The target is the TcdB toxin N-terminal helical domain-containing protein from Escherichia coli.

Target sequence: MSPKDKKLIKILKDEIRTYISLPEKNSRKGIESLKNQASILEKLRADVSPVVQDNISEIISSLHSEYKSLKVEIDKKFM

Starting nanobody, numbered sequentially along the chain: EVQLVESGGGLVQAGGSLRLSCVASGILIDDNVLAWYRQPPGNERDWVATIIRQYTSYADSVKGRFTVSRDNAKNTLYLQMNSLEPEDTATYYCWDASRRIWGQGTLVTVSS

Co-folded model of the target and the binder:
């Protein structure tokens, strides 16, 4: 894995962690934003090396898992 | 030292436009992941837009009205805000993921 690839992977993970750490993500608006963040990663995935593609796929899976978990909790709260 | 400095905020009437700038110093913004966030008065900080290379993404509430872009020659990130609404009133912050730093913010007030 090249130094550029390692740096990009770290930067992508840090951006996602920053978003997930904000309280806004715990709302219906925040849940829709998680889907939009996954969308930009899908676009980037087509334009990077295979090792970065694999790491982006892991990040996207994590976002989908977070989205599903948050959606369940928010739906319960705002029945 | 590494800094992000936002500018371009102010008072604008609903339906108006503003362009925010975030000038980076001590680092280059080239292939970095950059984002805009905003904090409405008395509320929590919300995500607005992200730019990675040429790819962009927006919060649903601003899609079609806001455009994020960057000028690597000026080391500057931009947020063009059109069709502004009172609900867009907030302090706007830029965020640099590679350094995990925030700017100090610029206040945008949209009056009806």

All structures and binding outcomes here are computer predictions, not measurements.

## Mutant 1

What do S57N and S98H do to binding? It is predicted to weaken, so the starting design remains the current lead.

The binder's Ser57, in CDR2, hydrogen-bonds to the backbone of target Asn36 and rests against target Ile40, while its Ser98, in CDR3, touches target Ile11. Both replacements are larger and may crowd these spots, but the mutant's placement is too uncertain to tell.

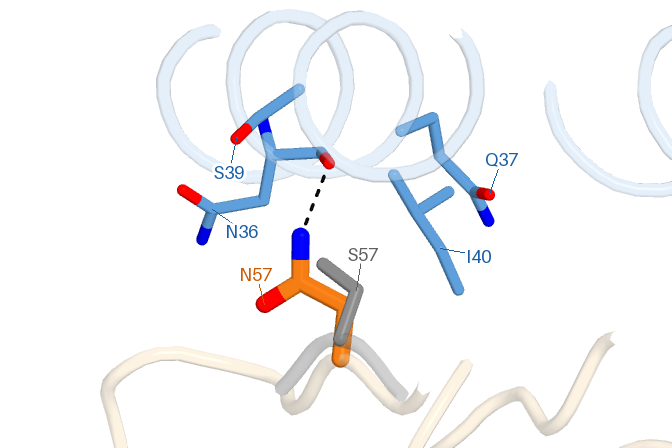
S57N near target Asn36, Gln37 and Ile40, with the old side chain gray, the new one orange and target residues blue. In every panel, a dashed line is a polar contact in that particular model; a bond that most other predictions lack is treated as absent in the text.

## Mutant 2

If we introduce R53Q, Y55R and T56R, should the binder improve? No, expect a steep decline.

In the lead's CDR2, Arg53 forms a salt bridge with target Asp47. Tyr55 hydrogen-bonds to the same aspartate and lies across target Ile40, Lys43 and Leu44. No reliable complex emerges for the mutant. Losing the ring and bringing two arginines near target Lys43 could both hurt.

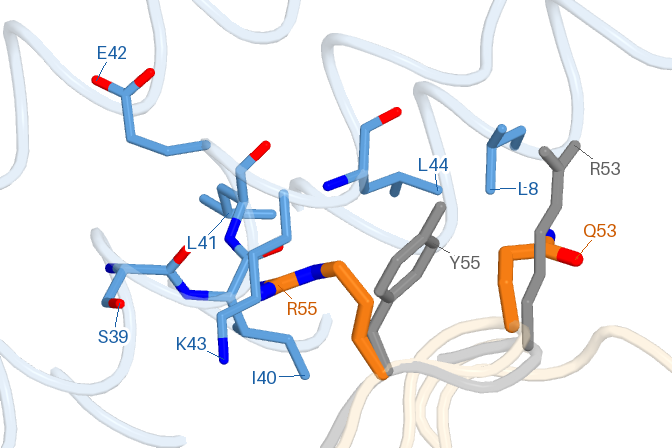
Y55R and R53Q near target Ile40, Lys43 and Leu44, with the mutant laid onto the earlier pose.

## Mutant 3

Would R53S, T56Y and W95Q be a step backward? Yes, predicted binding worsens greatly.

Serine is too short to replace the reach of the binder's Arg53 toward target Leu44 and Asp47. In CDR3, glutamine displaces Trp95, which hydrogen-bonds to target Glu15 and leans on target Thr18. The binder's Thr56 only grazes the target. With no dependable model of the mutant, the blame cannot be divided.

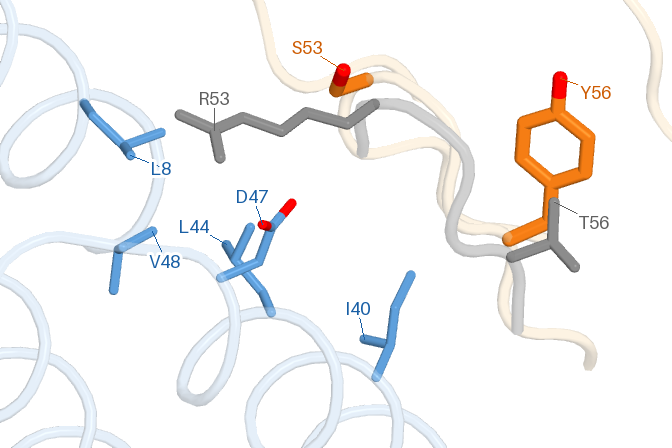
R53S and T56Y near target Ile40, Leu44 and Asp47, with the mutant laid onto the earlier pose.

## Mutant 4

True or false: with Y55I, S57H and A97F, the binder is predicted to bind less well than the current lead? True, and by a wide margin.

Isoleucine cannot make the hydrogen bond from the binder's Tyr55 to target Asp47. The other mutations put rings where small residues sit against the target, Ser57 on target Ile40 and Ala97 on target Glu15. Crowding is plausible, though the mutant finds no convincing position.

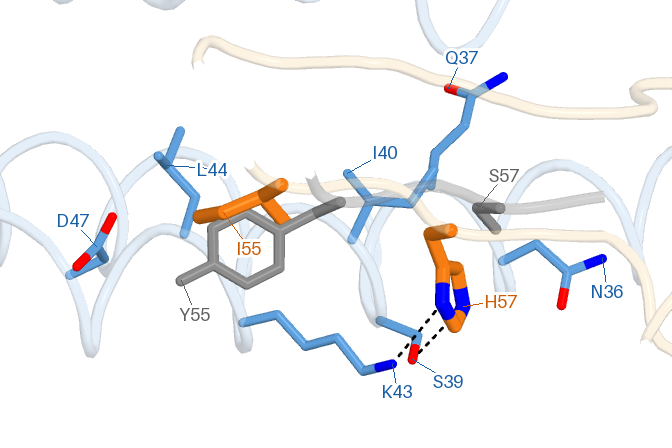
Y55I and S57H near target Asn36, Ile40, Lys43 and Asp47.

## Mutant 5

Would you expect I52L, S98P and R100Q to destabilise the complex? Yes, it is likely much less stable.

The binder's Ile52 nestles among target Leu12, Ile40 and Leu44, and leucine offers similar hydrophobicity in a different shape. In CDR3, proline constrains the backbone beside target Ile11, and glutamine removes a positive charge next to target Asp14. The new contacts cannot be read with confidence.

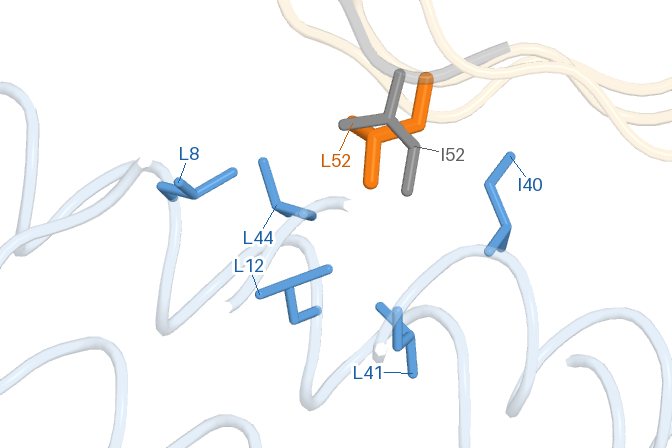
I52L near target Leu12, Ile40 and Leu44.

## Mutant 6

What consequence do I52L and A59H have for binding? It is predicted to become far weaker.

Histidine adds bulk at the binder's Ala59, which only brushes target Ser33 and Asn36, and again no trustworthy complex forms. Both mutants carrying I52L fare badly, suggesting that the target's hydrophobic patch prefers isoleucine's shape, but neither tests it alone.

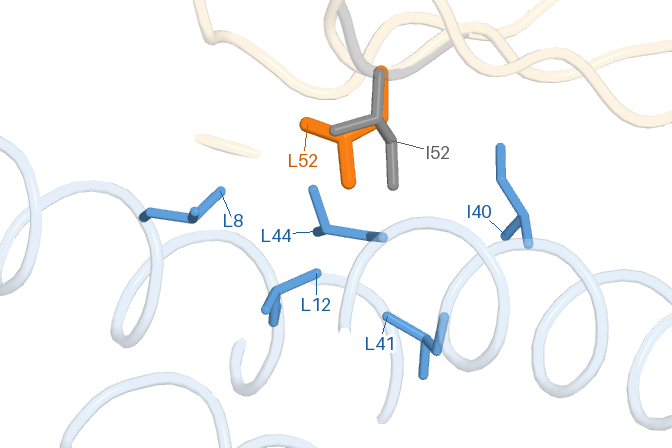
I52L beside target Leu8, Leu12, Ile40 and Leu44.

## Mutant 7

Should we expect D31E and A97P to improve the binder? Yes, improvement is predicted, and this mutant becomes the current lead.

Binder position 31, in CDR1, makes no lasting target contact with either residue. Pro97 sits against target Glu15 as alanine does, and its ring may hold CDR3 in a useful shape. The contacts do not explain the gain: binder Arg53 actually loses its salt bridge to target Asp47, and binder Arg100 leaves target Asp14.

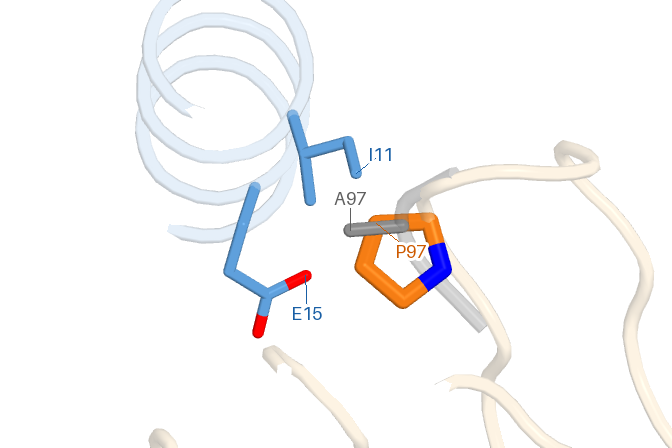
A97P near target Ile11 and Glu15.

## Mutant 8

Are S98T and R100G a step backward? Yes, modelled binding worsens.

The binder's Thr98 keeps serine's contact with target Ile11 and adds target Asp14. Its Arg100 only skims target Arg17, and the glycine barely reaches target Thr18. Farther away, binder Ile52 loses target Leu44. A more flexible CDR3 or a branched residue at 98 may shift how the binder sits.

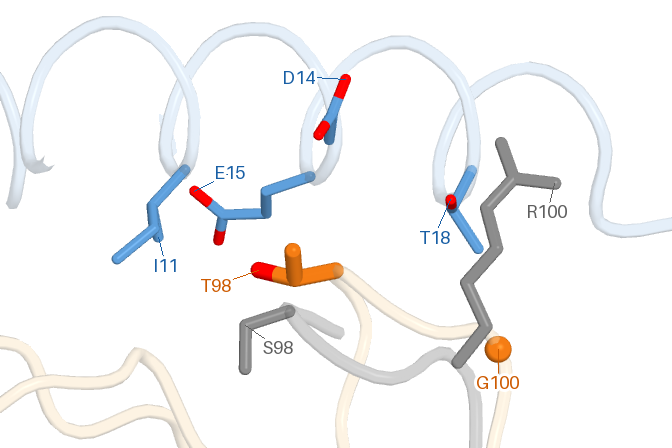
S98T and R100G near target Ile11, Asp14 and Thr18, with the old binder laid onto the new pose.

## Mutant 9

True or false: T56W and W95M leave the binder with weaker predicted binding than the current lead? False; it is predicted to bind better, and both mutations carry forward.

The binder's Trp56, like threonine, hardly touches target Ile40 and Lys43. Its Met95 makes less contact with target Thr18 than tryptophan does. Meanwhile, Arg45 in the binder's framework gains a salt bridge with target Glu24. Perhaps the slimmer methionine lets the binder settle differently.

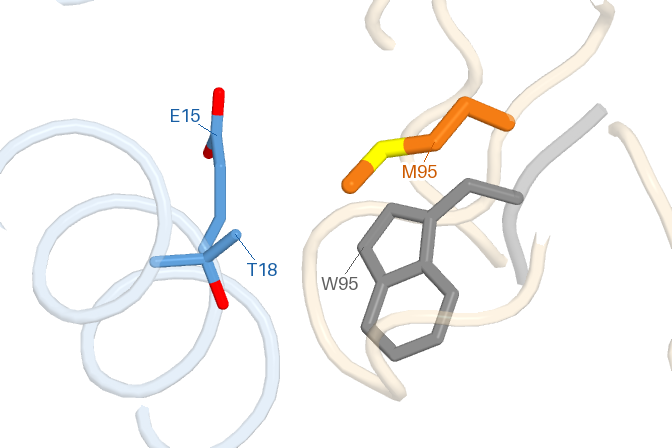
W95M near target Glu15 and Thr18.

## Mutant 10

Are T50I, W56F and R100F likely to destabilise the complex? Yes, the prediction is a severe loss of stability.

In the current lead, binder Thr50 hydrogen-bonds to target Tyr19, and binder Arg100 now hydrogen-bonds to target Thr18 and Ser21. Their nonpolar replacements cannot supply side-chain hydrogen bonds, which may matter more than exchanging rings at the peripheral position 56. The mutant's own arrangement is unresolved.

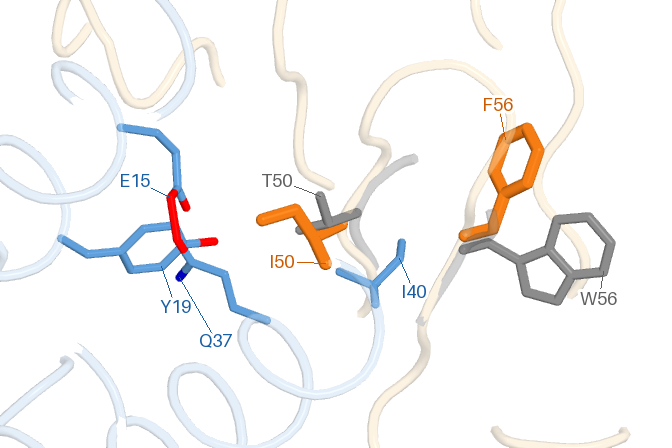
T50I and W56F near target Tyr19, Gln37 and Ile40.

## Mutant 11

How do V33I and Q54R affect binding? It is predicted to become weaker.

In CDR1, Ile33 keeps valine's contacts with target Ile11 and Glu15 and adds target Leu12. In CDR2, Arg54 turns a hydrogen bond with target Asp47 into a salt bridge. Both look attractive, but binder Tyr37 loses target Leu22, so the longer side chains may disturb the fit elsewhere.

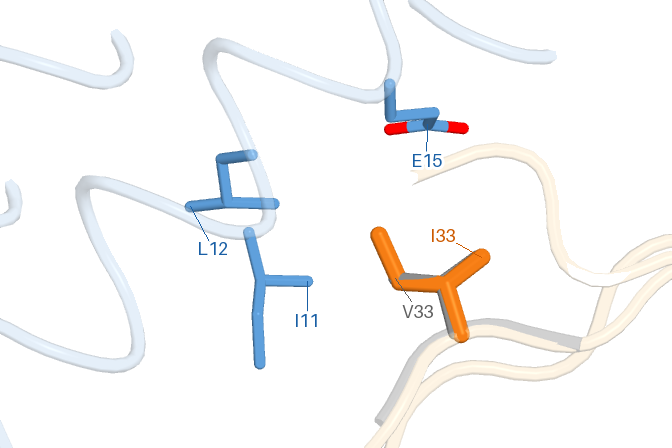
V33I near target Ile11, Leu12 and Glu15.

## Mutant 12

If we introduce L28I, W56T and Y58S, should we expect an improvement? Yes, predicted binding improves, making this the current lead.

Binder position 28 has no steady target contact. Position 56, back to threonine, still grazes target Ile40 and Lys43, and position 58 stays at the fringe of target Asn36. Elsewhere, binder Arg53 gains a hydrogen bond to the backbone of target Asp47. Shedding two large rings may help CDR2 settle, and the reversal suggests that Trp56 is dispensable.

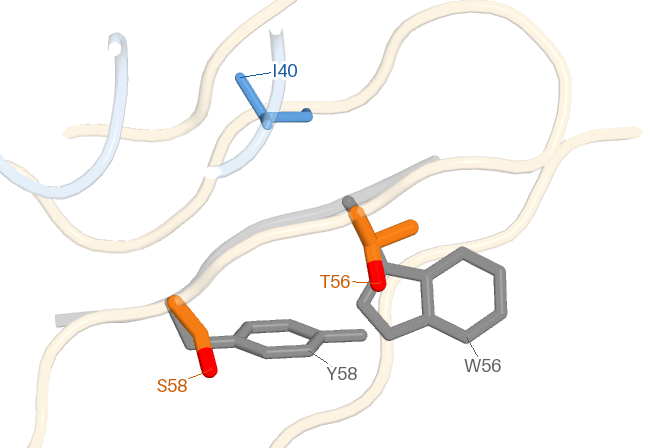
W56T and Y58S near target Ile40.

## Mutant 13

Would V33P and S58D set the binder back? No, the prediction is more like standing still, and the lead is kept.

The binder's Pro33 touches target Ile11 as well as Glu15, while its Asp58 lies loosely near target Glu32 and Asn36. Binder Arg53 loses its hydrogen bond to the target backbone. Small gains and losses may cancel.

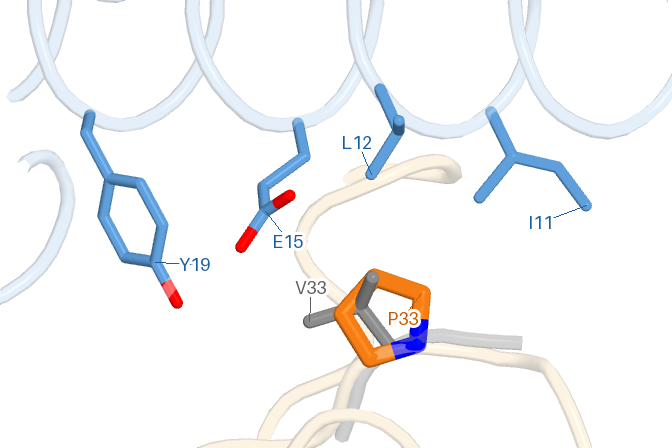
V33P near target Ile11, Glu15 and Tyr19.

## Mutant 14

True or false: with T56I and S57Y, predicted binding falls below that of the current lead? True, far below.

The binder's Thr56 is marginal, but its Ser57 hydrogen-bonds to target Asn36 and sits against target Ile40. Tyrosine probably needs more room than this site offers, although the mutant yields no credible structure to confirm a clash.

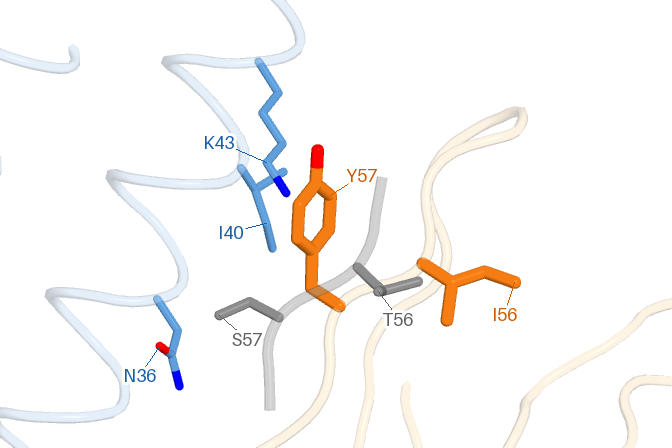
S57Y and T56I near target Asn36, Ile40 and Lys43.

## Mutant 15

Would you expect N32V and R53K to destabilise the complex? Yes, it is likely greatly destabilised.

Binder position 32 scarcely meets target Ile11 either way. Lys53 keeps arginine's charge and its contact with target Leu44, but loses the hydrogen bond to the backbone of target Asp47. Binder Thr50 also loses its hydrogen bond, by now to target Gln37. Charge alone seems insufficient at 53, though N32V could contribute.

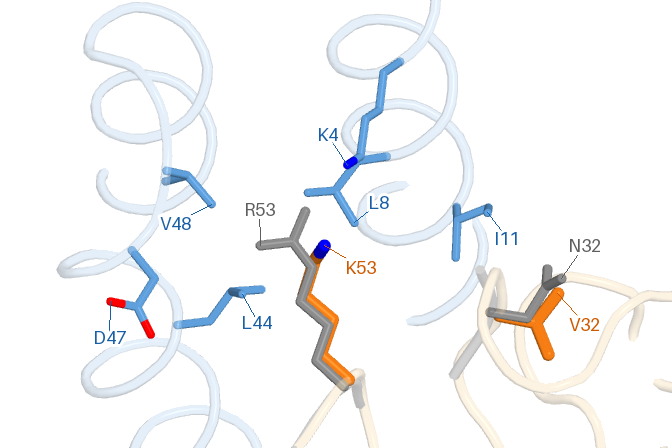
R53K and N32V near target Ile11, Leu44 and Asp47.

## Mutant 16

What follows for binding from A35M and S57Y? It is predicted to weaken sharply.

Methionine enlarges the binder's Ala35, which lightly touches target Tyr19, and tyrosine again replaces the serine bonded to target Asn36. The complex cannot be modelled reliably. Asparagine, histidine and tyrosine at 57 all appear in poorer mutants, pointing to a tight site, though each comes with other mutations.

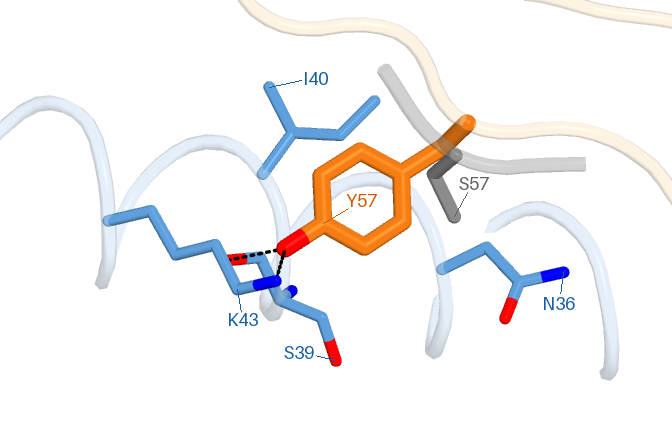
S57Y near target Asn36, Ile40 and Lys43.

## Mutant 17

Should P97A and S98T improve the binder? No, expect a large decline.

The binder's Ala97 keeps proline's contacts with target Glu15, Thr18 and Tyr19. Its Thr98 still touches target Ile11 but loses serine's hydrogen bond to that residue's backbone. In CDR2, Ile52 loses target Leu44, as in the earlier S98T mutant, and Arg53 loses its bond to target Asp47. The shape of CDR3 may therefore influence how CDR2 sits.

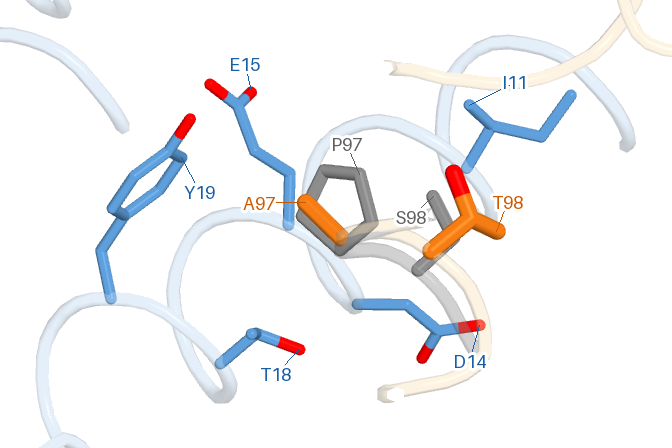
P97A and S98T near target Ile11, Glu15, Thr18 and Tyr19.

## Mutant 18

Would I52Y, Y55A and P97H be a step backward? Yes, predicted binding is far worse, and the current lead stands.

Tyrosine enlarges the binder's Ile52 against target Ile40 and Leu44, while alanine strips away the Tyr55 ring and its hydrogen bond to target Asp47. Histidine replaces the compact Pro97 beside target Glu15 and Tyr19. Any could be damaging, and the mutant has no well-defined placement.

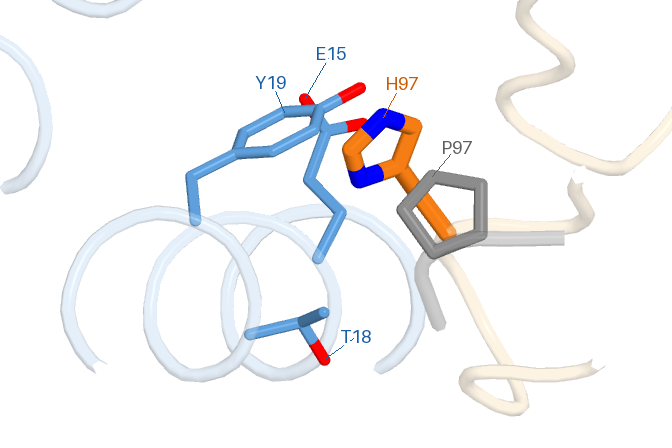
P97H near target Glu15, Thr18 and Tyr19, with the mutant laid onto the earlier pose.

## What the target wants

The best design is mutant 12, which differs from the start by L28I, D31E, Y58S, W95M and A97P. It is predicted to bind far better than the starting nanobody, with moderate confidence in the interface.

Final sequence: EVQLVESGGGLVQAGGSLRLSCVASGIIIDENVLAWYRQPPGNERDWVATIIRQYTSSADSVKGRFTVSRDNAKNTLYLQMNSLEPEDTATYYCMDPSRRIWGQGTLVTVSS

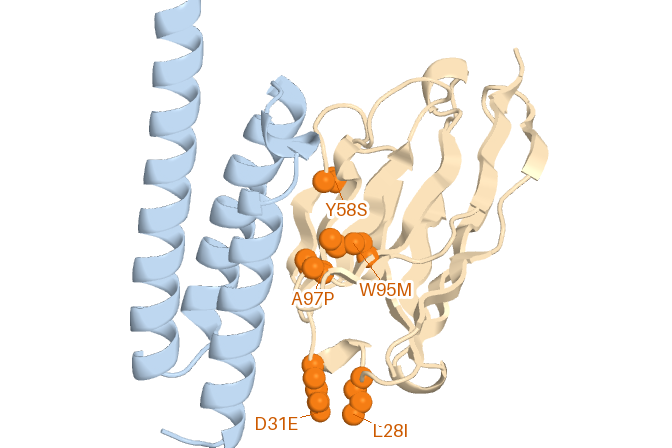
The final complex, with the target pale blue, the binder pale orange and the side chains that differ from the start as orange spheres.

No mutation is tested alone, so these preferences are inferences. Along the target helix from Asn36 to Asp47, the predictions favor keeping the binder's CDR2 core: branched, hydrophobic Ile52 and aromatic Tyr55 over target Ile40 and Leu44, with Arg53 and Tyr55 hydrogen-bonding to target Asp47. They favor small, polar Thr50 and Ser57 facing target Gln37 and Asn36.

Along the target helix from Ile11 to Ser21, they favor a compact valine or proline at binder position 33, proline at 97, serine at 98 and a hydrogen-bonding arginine at 100, with methionine acceptable at 95. The binder's framework also contributes, through Tyr37 on target Leu22, Trp47 on target Ser33 and Asn36, and salt bridges from Arg45 and Asp46 to target Glu24 and Lys29.

The predictions discourage bulk at binder positions 57 and 97, removing the ring at 55, and even conservative swaps such as I52L, R53K and S98T. They favor preserving the fit across both helices over adding a contact at one spot.